User: The target is an ABM domain-containing protein, and the binder is a nanobody, numbered sequentially along its chain.

Target: MAKAYLQITLKINAPEREAATKVYTAYKEPFLSGISGAVSKELLVRDEDVQVLHGFTSEADAKAYLESDLFTNDVVVGLKDLLQAEPEIRIYSTF

Starting nanobody: DVQLQASGGGSVQAGGSLRLSCVASQNIFRLLGMGWYRQVPGSQRERVALIAFDYIDYAGSVEGRFTISRDNAKNSIYLQMNNLKPEDSAVYYCRAWAGRSYWGQGTQVTVSS

Here is the predicted structure of the unmutated complex.
């Protein structure tokens, strides 16, 4: 069970949502299988934005992921040209 | 490749302030995580501050005293260090990650009591 969640909120316009979903799908298994402490990854969708919700076994693991090559490749390489604004990043611990 | 140039170190008495700068040679920091690390000889580098877009985190030992900031127009991050203590003495390094990690050469901070 996750002890921490990383929320990455992304401003992506409707025409780019399909491409963004493909990036999410491509990076989901590499995250779950390769990132220390990773336990879940979900894509949350609403009209104004999308959010990738990452579950971790600890807050420290969530913070370490932000320094990882996989995070950089997901956001910088995979999503950069689709974003309308810089991502919003939040880390929460579970109660 | 990306070059990071850290500067702003020096000697200061305890209670003083210094501002470190790290400028990137290319326009890569707009979408990168960047941070400040420090190392005392014989020890591992420790993270001092991290900035990834709007997310900022500090080591507990510097929280409330140090402030990291980013200026995308100047390809730079900064570390404002206030109320410096002798235990803050170290070589300070900036780091950026964009597909791989890049490190600056470091700048020495020396705080005398």
């Amino acid at each position: 069970m996750a002890k921490a969640y990383l929320q990455i909120t992304l401003k992506i316009n409707a025409p780019e949502r399909e491409a963004a979903t493909k990036v999410y799908t491509a990076y989901k298994e590499p995250f779950l299988s390769g990132i220390s402490g990773a336990v879940s990854k979900e894509l949350l969708v609403r009209d104004e934005d999308v959010q990738v919700l990452h579950g971790f076994t600890s807050e420290a693991d969530a913070k370490a992921y932000l320094e990882s090559d996989l995070f950089t490749n997901d956001v910088v390489v995979g999503l950069k040209d689709l974003l309308q604004a810089e991502p919003e990043i939040r880390i929460y611990s579970t109660f | 490749d990306v070059q990071l140039q850290a500067s702003g170190g020096g000697s200061v008495q305890a209670g003083g302030s210094l501002r470190l700068s790290c400028v990137a040679s290319q326009n890569i920091f707009r979408l990168l995580g960047m941070g400040w690390y420090r190392q005392v000889p014989g020890s591992q580098r420790e993270r001092v501050a991290l900035i990834a877009f709007d997310y900022i985190d500090y080591a507990g030992s510097v929280e409330g005293r140090f402030t990291i900031s980013r200026d995308n127009a100047k390809n730079s991050i900064y570390l404002q260090m206030n109320n410096l203590k002798p235990e803050d003495s170290a070589v300070y390094y900036c780091r950026a990650w964009a597909g791989r990690s890049y490190w600056g050469q470091g700048t020495q901070v020396t705080v005398s009591s």

Expert: All structures and binding effects here are computed rather than measured, and may be mistaken.

User: Do Y55I, R95N and A98S make this binder stickier to the target?

Expert: No, it is predicted to be far less sticky, and the starting design remains the parent sequence. The binder's Tyr55, in CDR2, lies against the target's Leu66, Ile89 and Ile91, while Arg95, in CDR3, forms a salt bridge with target Glu67. CDR3's Ala98 only grazes target Thr72. The candidate cannot be placed reliably, but losing both an aromatic ring and a charge pair is a plausible cause.

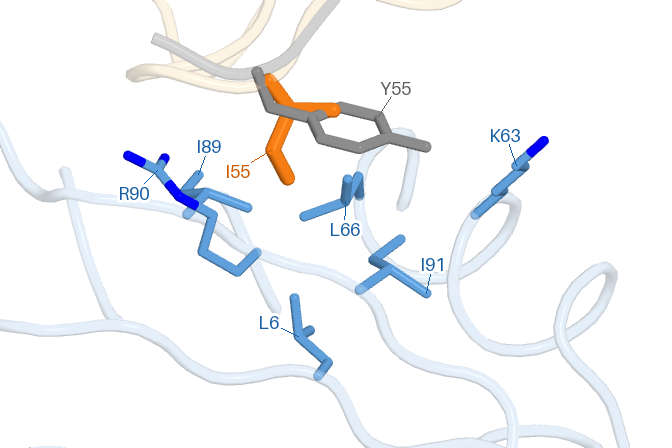
Y55I laid onto the parent's pose near target Leu66, Ile89 and Ile91, with the old side chain gray, the new one orange and target residues blue. These views use one predicted model apiece and draw its polar contacts as dashes; the discussion ignores those that don't recur across predictions.

User: Do G33V and W97K do anything to binding at all?

Expert: Yes, they strengthen predicted binding greatly, and this becomes the parent sequence. In CDR1, Gly33 has no stable contact, whereas valine reaches target Phe71 and Thr72. In CDR3, Lys97 gives up tryptophan's contact and backbone hydrogen bond with target Leu66, but lies along Glu67, Ser68 and Thr72 and pairs with Asp69. A positive charge probably suits this acidic stretch, though either replacement could drive the gain.

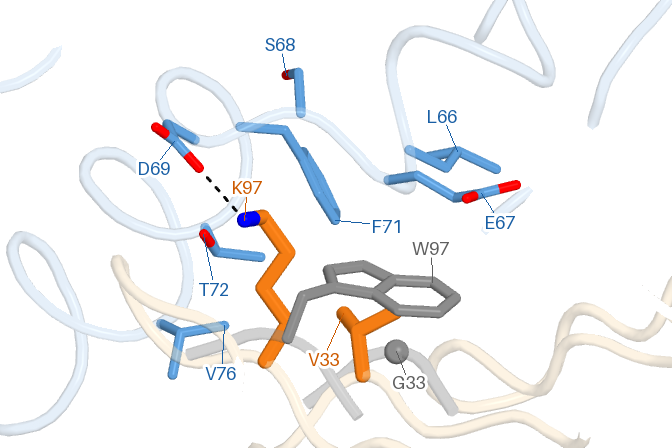
W97K and G33V beside target Glu67, Asp69, Phe71 and Thr72.

User: Would the candidate with V33E and Y55W be preferred over the parent sequence for engaging the target?

Expert: No, the parent is predicted to bind far better and stays. The candidate has no dependable pose. Glutamate puts a charge where Val33 meets target Phe71 and Thr72, and tryptophan may be too bulky for Tyr55's place among target Lys63, Leu66, Ile89 and Ile91.

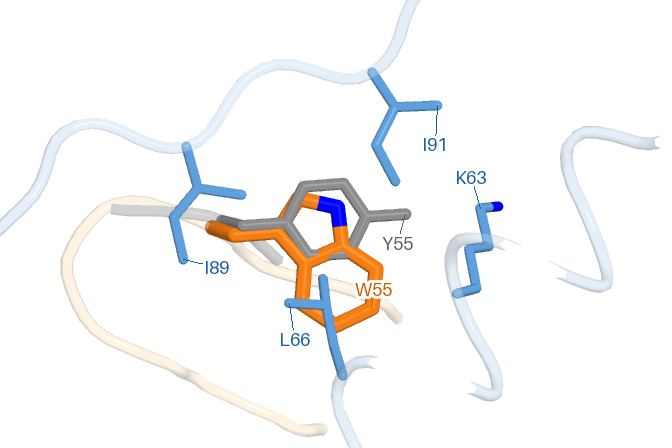
Y55W with target Lys63, Leu66, Ile89 and Ile91.

User: Is binding better after L31F and L50M, or not?

Expert: Better, according to the prediction, so both carry forward. In CDR1, Leu31 touches target Lys80, and the larger phenylalanine also reaches Val76. In CDR2, Met50 rests against target Glu67 as leucine does, while framework Arg47 stops nestling against that residue. The added hydrophobic contact may explain the gain, but the replacements are not tested separately.

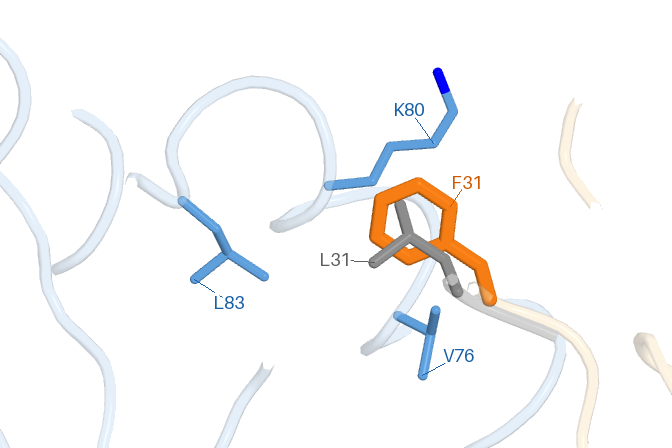
L31F near target Val76, Lys80 and Leu83.

User: Pick the right word for binding with F31L, Y55D and K97R: stronger or weaker?

Expert: Weaker, by a large predicted margin, so the parent stands. No trustworthy pose emerges. The candidate removes the Phe31 ring from target Val76 and Lys80, and alters the lysine that pairs with target Asp69. It also substitutes a charge for Tyr55 against target Leu66, Ile89 and Ile91, which is likely to be costly.

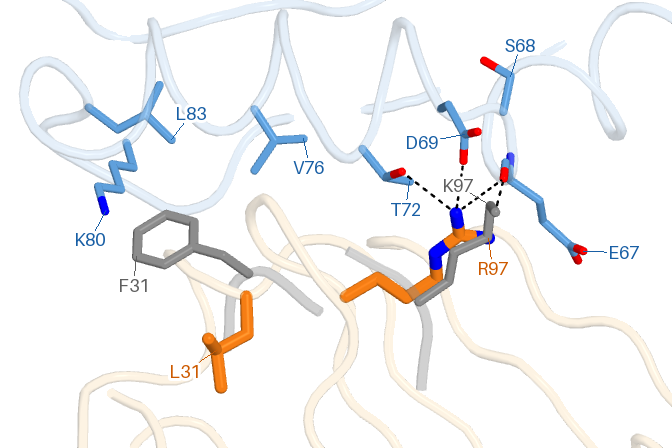
K97R and F31L with target Glu67, Asp69, Val76 and Lys80.

User: Where does the candidate with L32I and G99I stand relative to the parent sequence in binding?

Expert: Behind it in the prediction, so it is set aside. CDR1's Leu32 has no lasting contact in this parent, while isoleucine meets target Phe71, Thr72 and Val76. In CDR3, Ile99 touches target Asn73, and the backbone hydrogen bond to Thr72 passes from Gly99 to Ala98. However, binder Phe31 leaves target Lys80, Val33 trades Thr72 for Glu67, and framework Asn72 loses its hydrogen bond to target Glu86. Those losses may outweigh the gains.

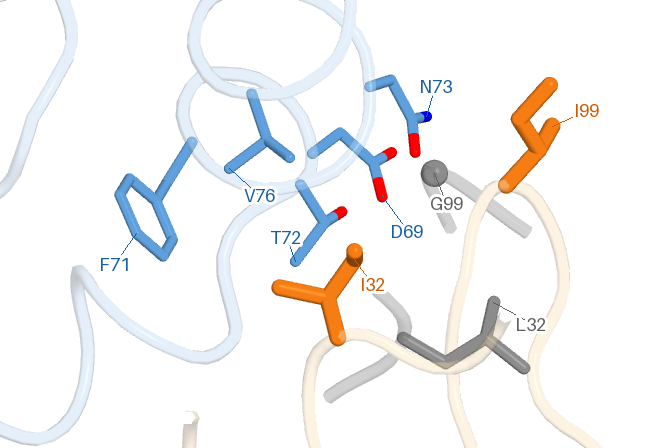
G99I and L32I beside target Phe71, Thr72, Asn73 and Val76.

User: Do Y55L and A98G make the binder stickier?

Expert: No, far less sticky in the model, and the parent is kept. Leu55 still meets target Leu66, Ile89 and Ile91, but not Lys63. Gly98 takes over Gly99's backbone hydrogen bond to target Thr72, while the contact between binder Val33 and Thr72 and the bond between binder Asn72 and target Glu86 disappear. Leucine may fill tyrosine's space poorly, and glycine may loosen CDR3.

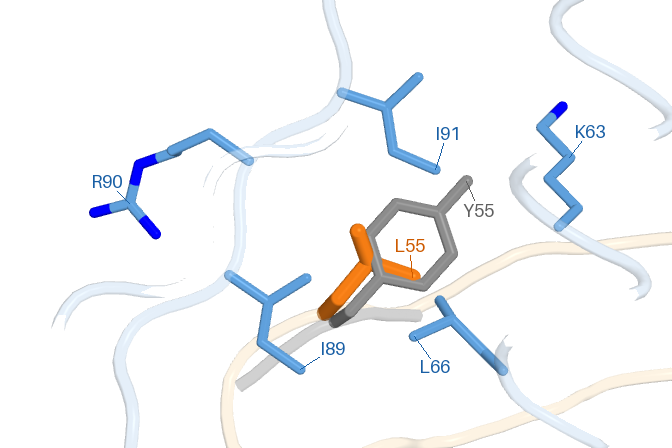
Y55L among target Lys63, Leu66, Ile89 and Ile91.

User: Do R30K and M34L affect binding at all?

Expert: Yes, they weaken predicted binding, and neither is kept. Both are in CDR1: residue 30 only brushes target Glu86 either way, and residue 34 makes no consistent contact. Binder Asn72 loses its hydrogen bond to Glu86, but the contacts otherwise explain little.

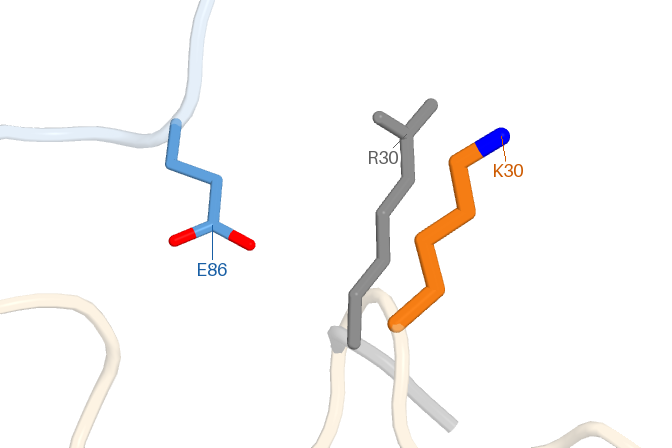
R30K near target Glu86.

User: Would the candidate with F29D and V33S be preferred over the parent?

Expert: No, the parent is expected to bind much better and is retained. CDR1's Phe29 has no regular target contact, and aspartate there gains a salt bridge with target Lys80. But Ser33 loses valine's hold on target Thr72 and only skims Leu66 and Glu67. Binder Leu32 gains target Thr72 and Val76, while Phe31 loses Lys80 and Asn72 loses Glu86. The new charge pair apparently cannot pay for a rearranged loop.

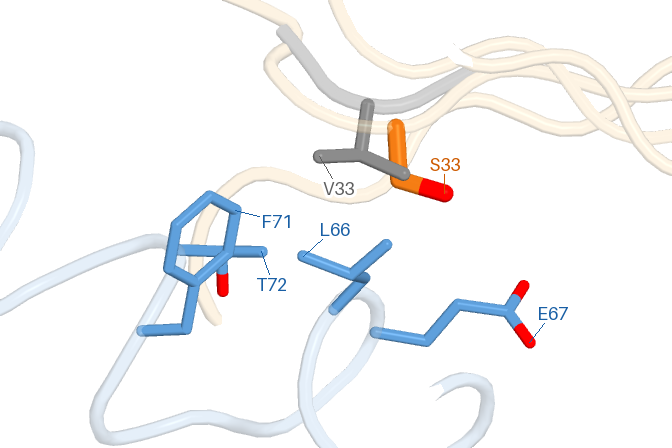
V33S with target Leu66, Glu67, Phe71 and Thr72.

User: Is binding better after Y55F and K97R, or not?

Expert: Not better. It is predicted to be worse, so the parent stays. Phe55 keeps tyrosine's contacts despite lacking the hydroxyl. Arg97 hydrogen-bonds to the backbone of target Glu67 but loses lysine's salt bridge with Asp69, and binder Arg95 loses its own with Glu67. That points toward the arginine replacement, without clearing phenylalanine.

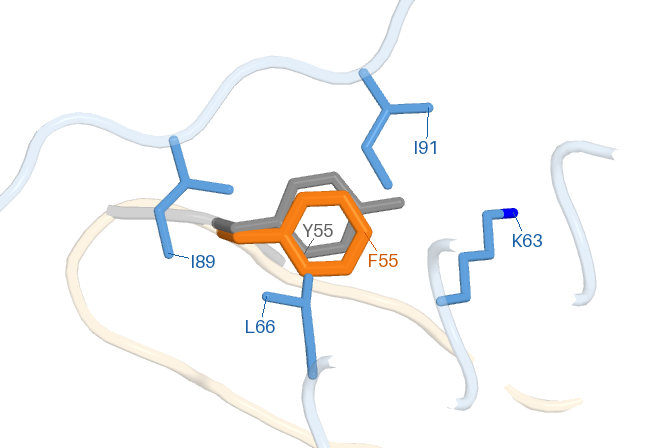
Y55F against target Lys63, Leu66, Ile89 and Ile91.

User: With Y55V and A98N, is binding stronger or weaker?

Expert: Much weaker, as modelled, and both are dropped. Val55 stays near target Leu66, Ile89 and Ile91, trading Lys63 for Arg90, while Asn98 makes only glancing contacts. The binder shifts: framework Tyr37 loses its hydrogen bond to target Glu67, and binder Asp54 no longer rests against target Glu88. It may be moving to accommodate the smaller valine.

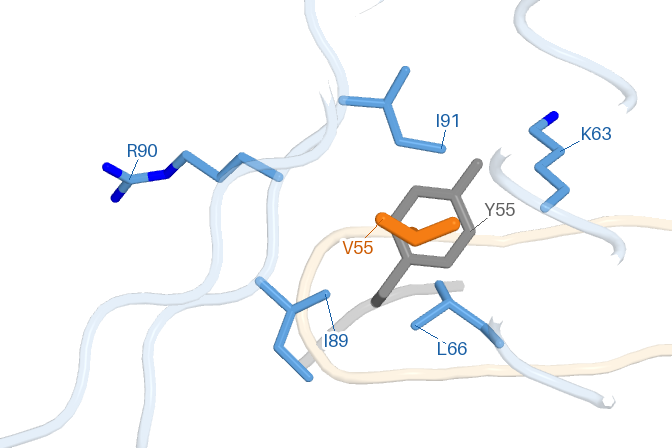
Y55V near target Leu66, Ile89, Arg90 and Ile91.

User: Where do L32I, A52V and G99I put the binder relative to the parent?

Expert: Ahead in predicted binding, making this the new parent sequence. CDR2's Ala52 hardly reaches target Ile89, whereas valine sits against both Leu66 and Ile89. Ile32 meets target Thr72 and Val76, Ile99 touches Asn73 and bonds to it through the backbone, and Lys97 gains a hydrogen bond to Thr72. L32I and G99I alone fare worse on the same parent and lose the same contacts, so A52V makes the difference here, probably by filling a hydrophobic gap.

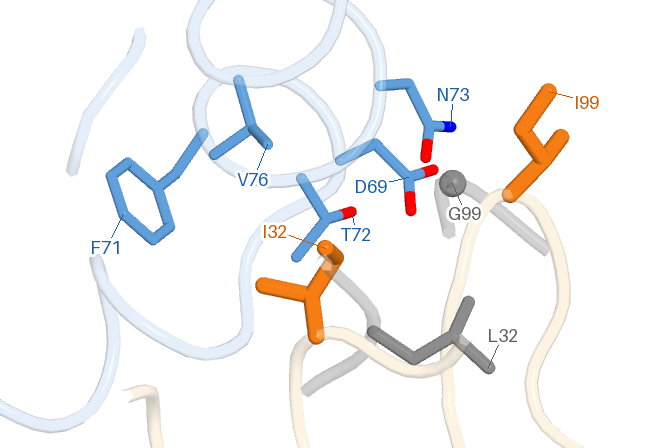
G99I and L32I with target Thr72, Asn73 and Val76.

User: Do V52Q and F53M make it stickier?

Expert: No, the prediction is far less sticky, leaving the parent in place. There is no reliable pose to inspect. Glutamine brings a longer, polar side chain to target Leu66 and Ile89. Methionine removes the Phe53 ring, which spans target Phe71, Val76, Glu86, Pro87 and Ile89 from CDR2. Either could disrupt the fit.

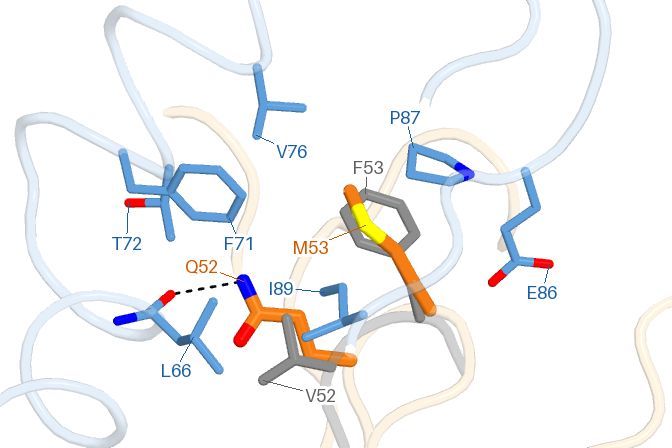
F53M and V52Q among target Leu66, Phe71, Val76, Pro87 and Ile89.

User: Do V33M and F53V do anything to binding?

Expert: Not really. The pair is predicted to be about neutral, and the parent is unchanged. Met33 has only a faint version of valine's contact with target Glu67. Val53 keeps target Glu86, Pro87 and Ile89 but loses Phe71 and Val76. Binder Val52 and Ile99 pick up Phe71 and Val76 respectively, which may compensate.

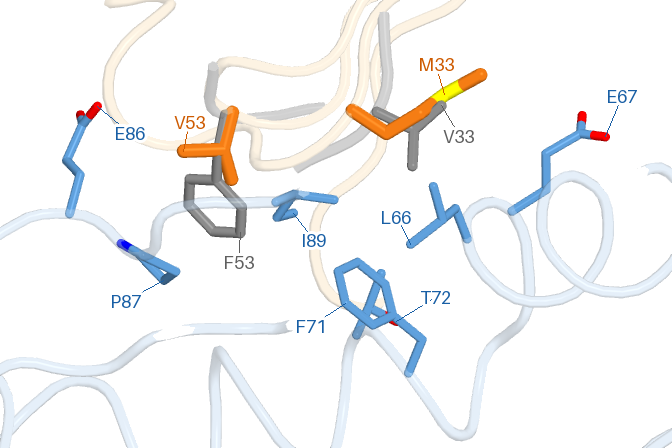
F53V and V33M near target Glu67, Glu86, Pro87 and Ile89.

User: Would the candidate with Y55L and D57F be preferred over the parent?

Expert: No, the parent has far better predicted binding and stays. The candidate cannot be positioned with confidence. It takes the Tyr55 ring away from target Leu66, Ile89 and Ile91, and removes the salt bridge between CDR2's Asp57 and target Lys63. Both may help anchor this loop.

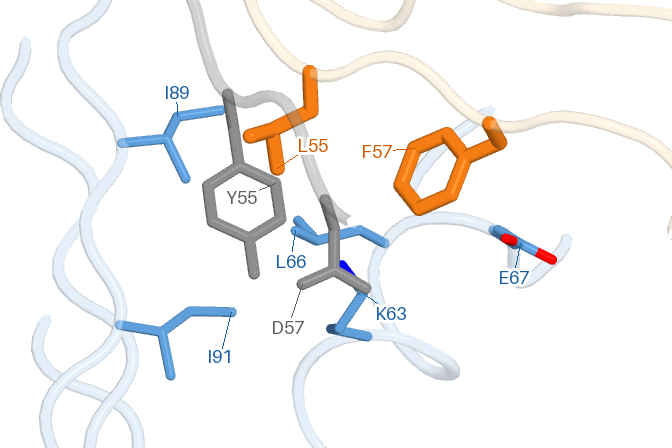
Y55L and D57F with target Lys63, Leu66, Ile89 and Ile91.

User: Is binding better after F53H and Y55V, or not?

Expert: No, it is computed to be far worse, and neither carries forward. The model finds no convincing pose. Histidine makes residue 53 more polar beside target Phe71, Val76 and Ile89, while valine shrinks residue 55, plausibly undermining neighboring hydrophobic contacts together.

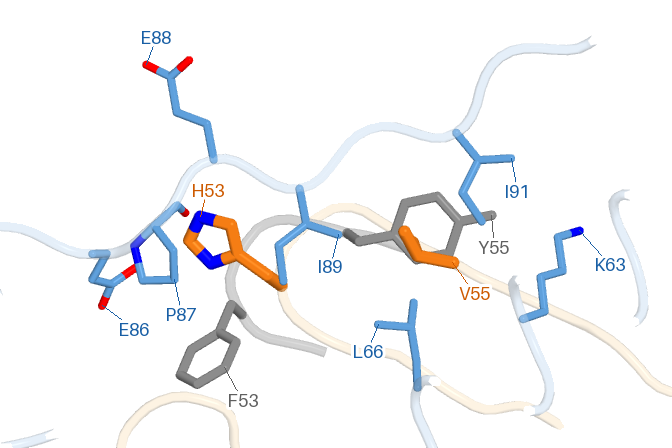
F53H and Y55V near target Leu66, Pro87, Ile89 and Ile91.

User: Which design is best overall?

Expert: The one carrying L31F, L32I, G33V, L50M, A52V, W97K and G99I. It has a confidently modelled interface and is predicted to bind far better than the start.

Final nanobody: DVQLQASGGGSVQAGGSLRLSCVASQNIFRFIVMGWYRQVPGSQRERVAMIVFDYIDYAGSVEGRFTISRDNAKNSIYLQMNNLKPEDSAVYYCRAKAIRSYWGQGTQVTVSS

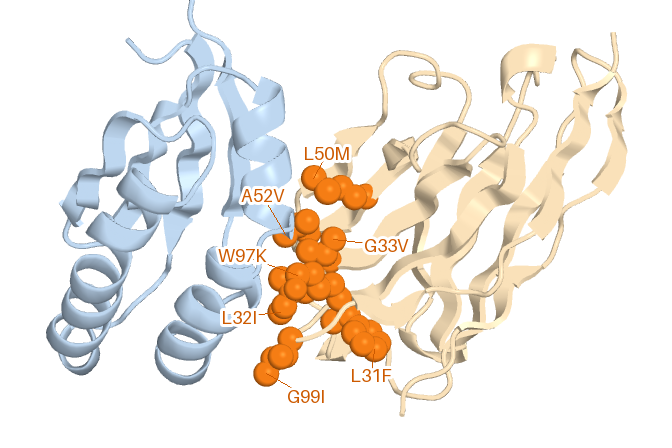
The whole final complex, with the target pale blue, the binder pale orange and side chains that differ from the start as orange spheres.

User: What does this target want from a binder?

Expert: The predictions favor hydrophobic CDR2 side chains where the target's helix and strand meet: Val52 against Leu66 and Ile89, and Tyr55 against those residues and Ile91. Every candidate replacing Tyr55 fares worse, although it never changes alone. Phe53 covers target Phe71, Val76 and Pro87, yet valine there is tolerated alongside V33M.

Around this patch, they favor complementary charges. Binder Asp54 pairs with target Arg90 and hydrogen-bonds to the Ile89 backbone, Asp57 pairs with Lys63, Arg47 and Arg95 with Glu67, and Lys97 with Asp69. Binder Tyr37 also hydrogen-bonds to Glu67. Along the helical surface, nonpolar Ile32, Val33, Met50 and Ile99 complete the fit, though the isoleucines come out ahead only with Val52.

Judging from combined replacements, the predictions disfavor polar side chains at binder positions 33, 52 and 53, arginine at 97, smaller, charged or bulkier substitutes for Tyr55, and giving up the salt bridges of Asp57 or Arg95.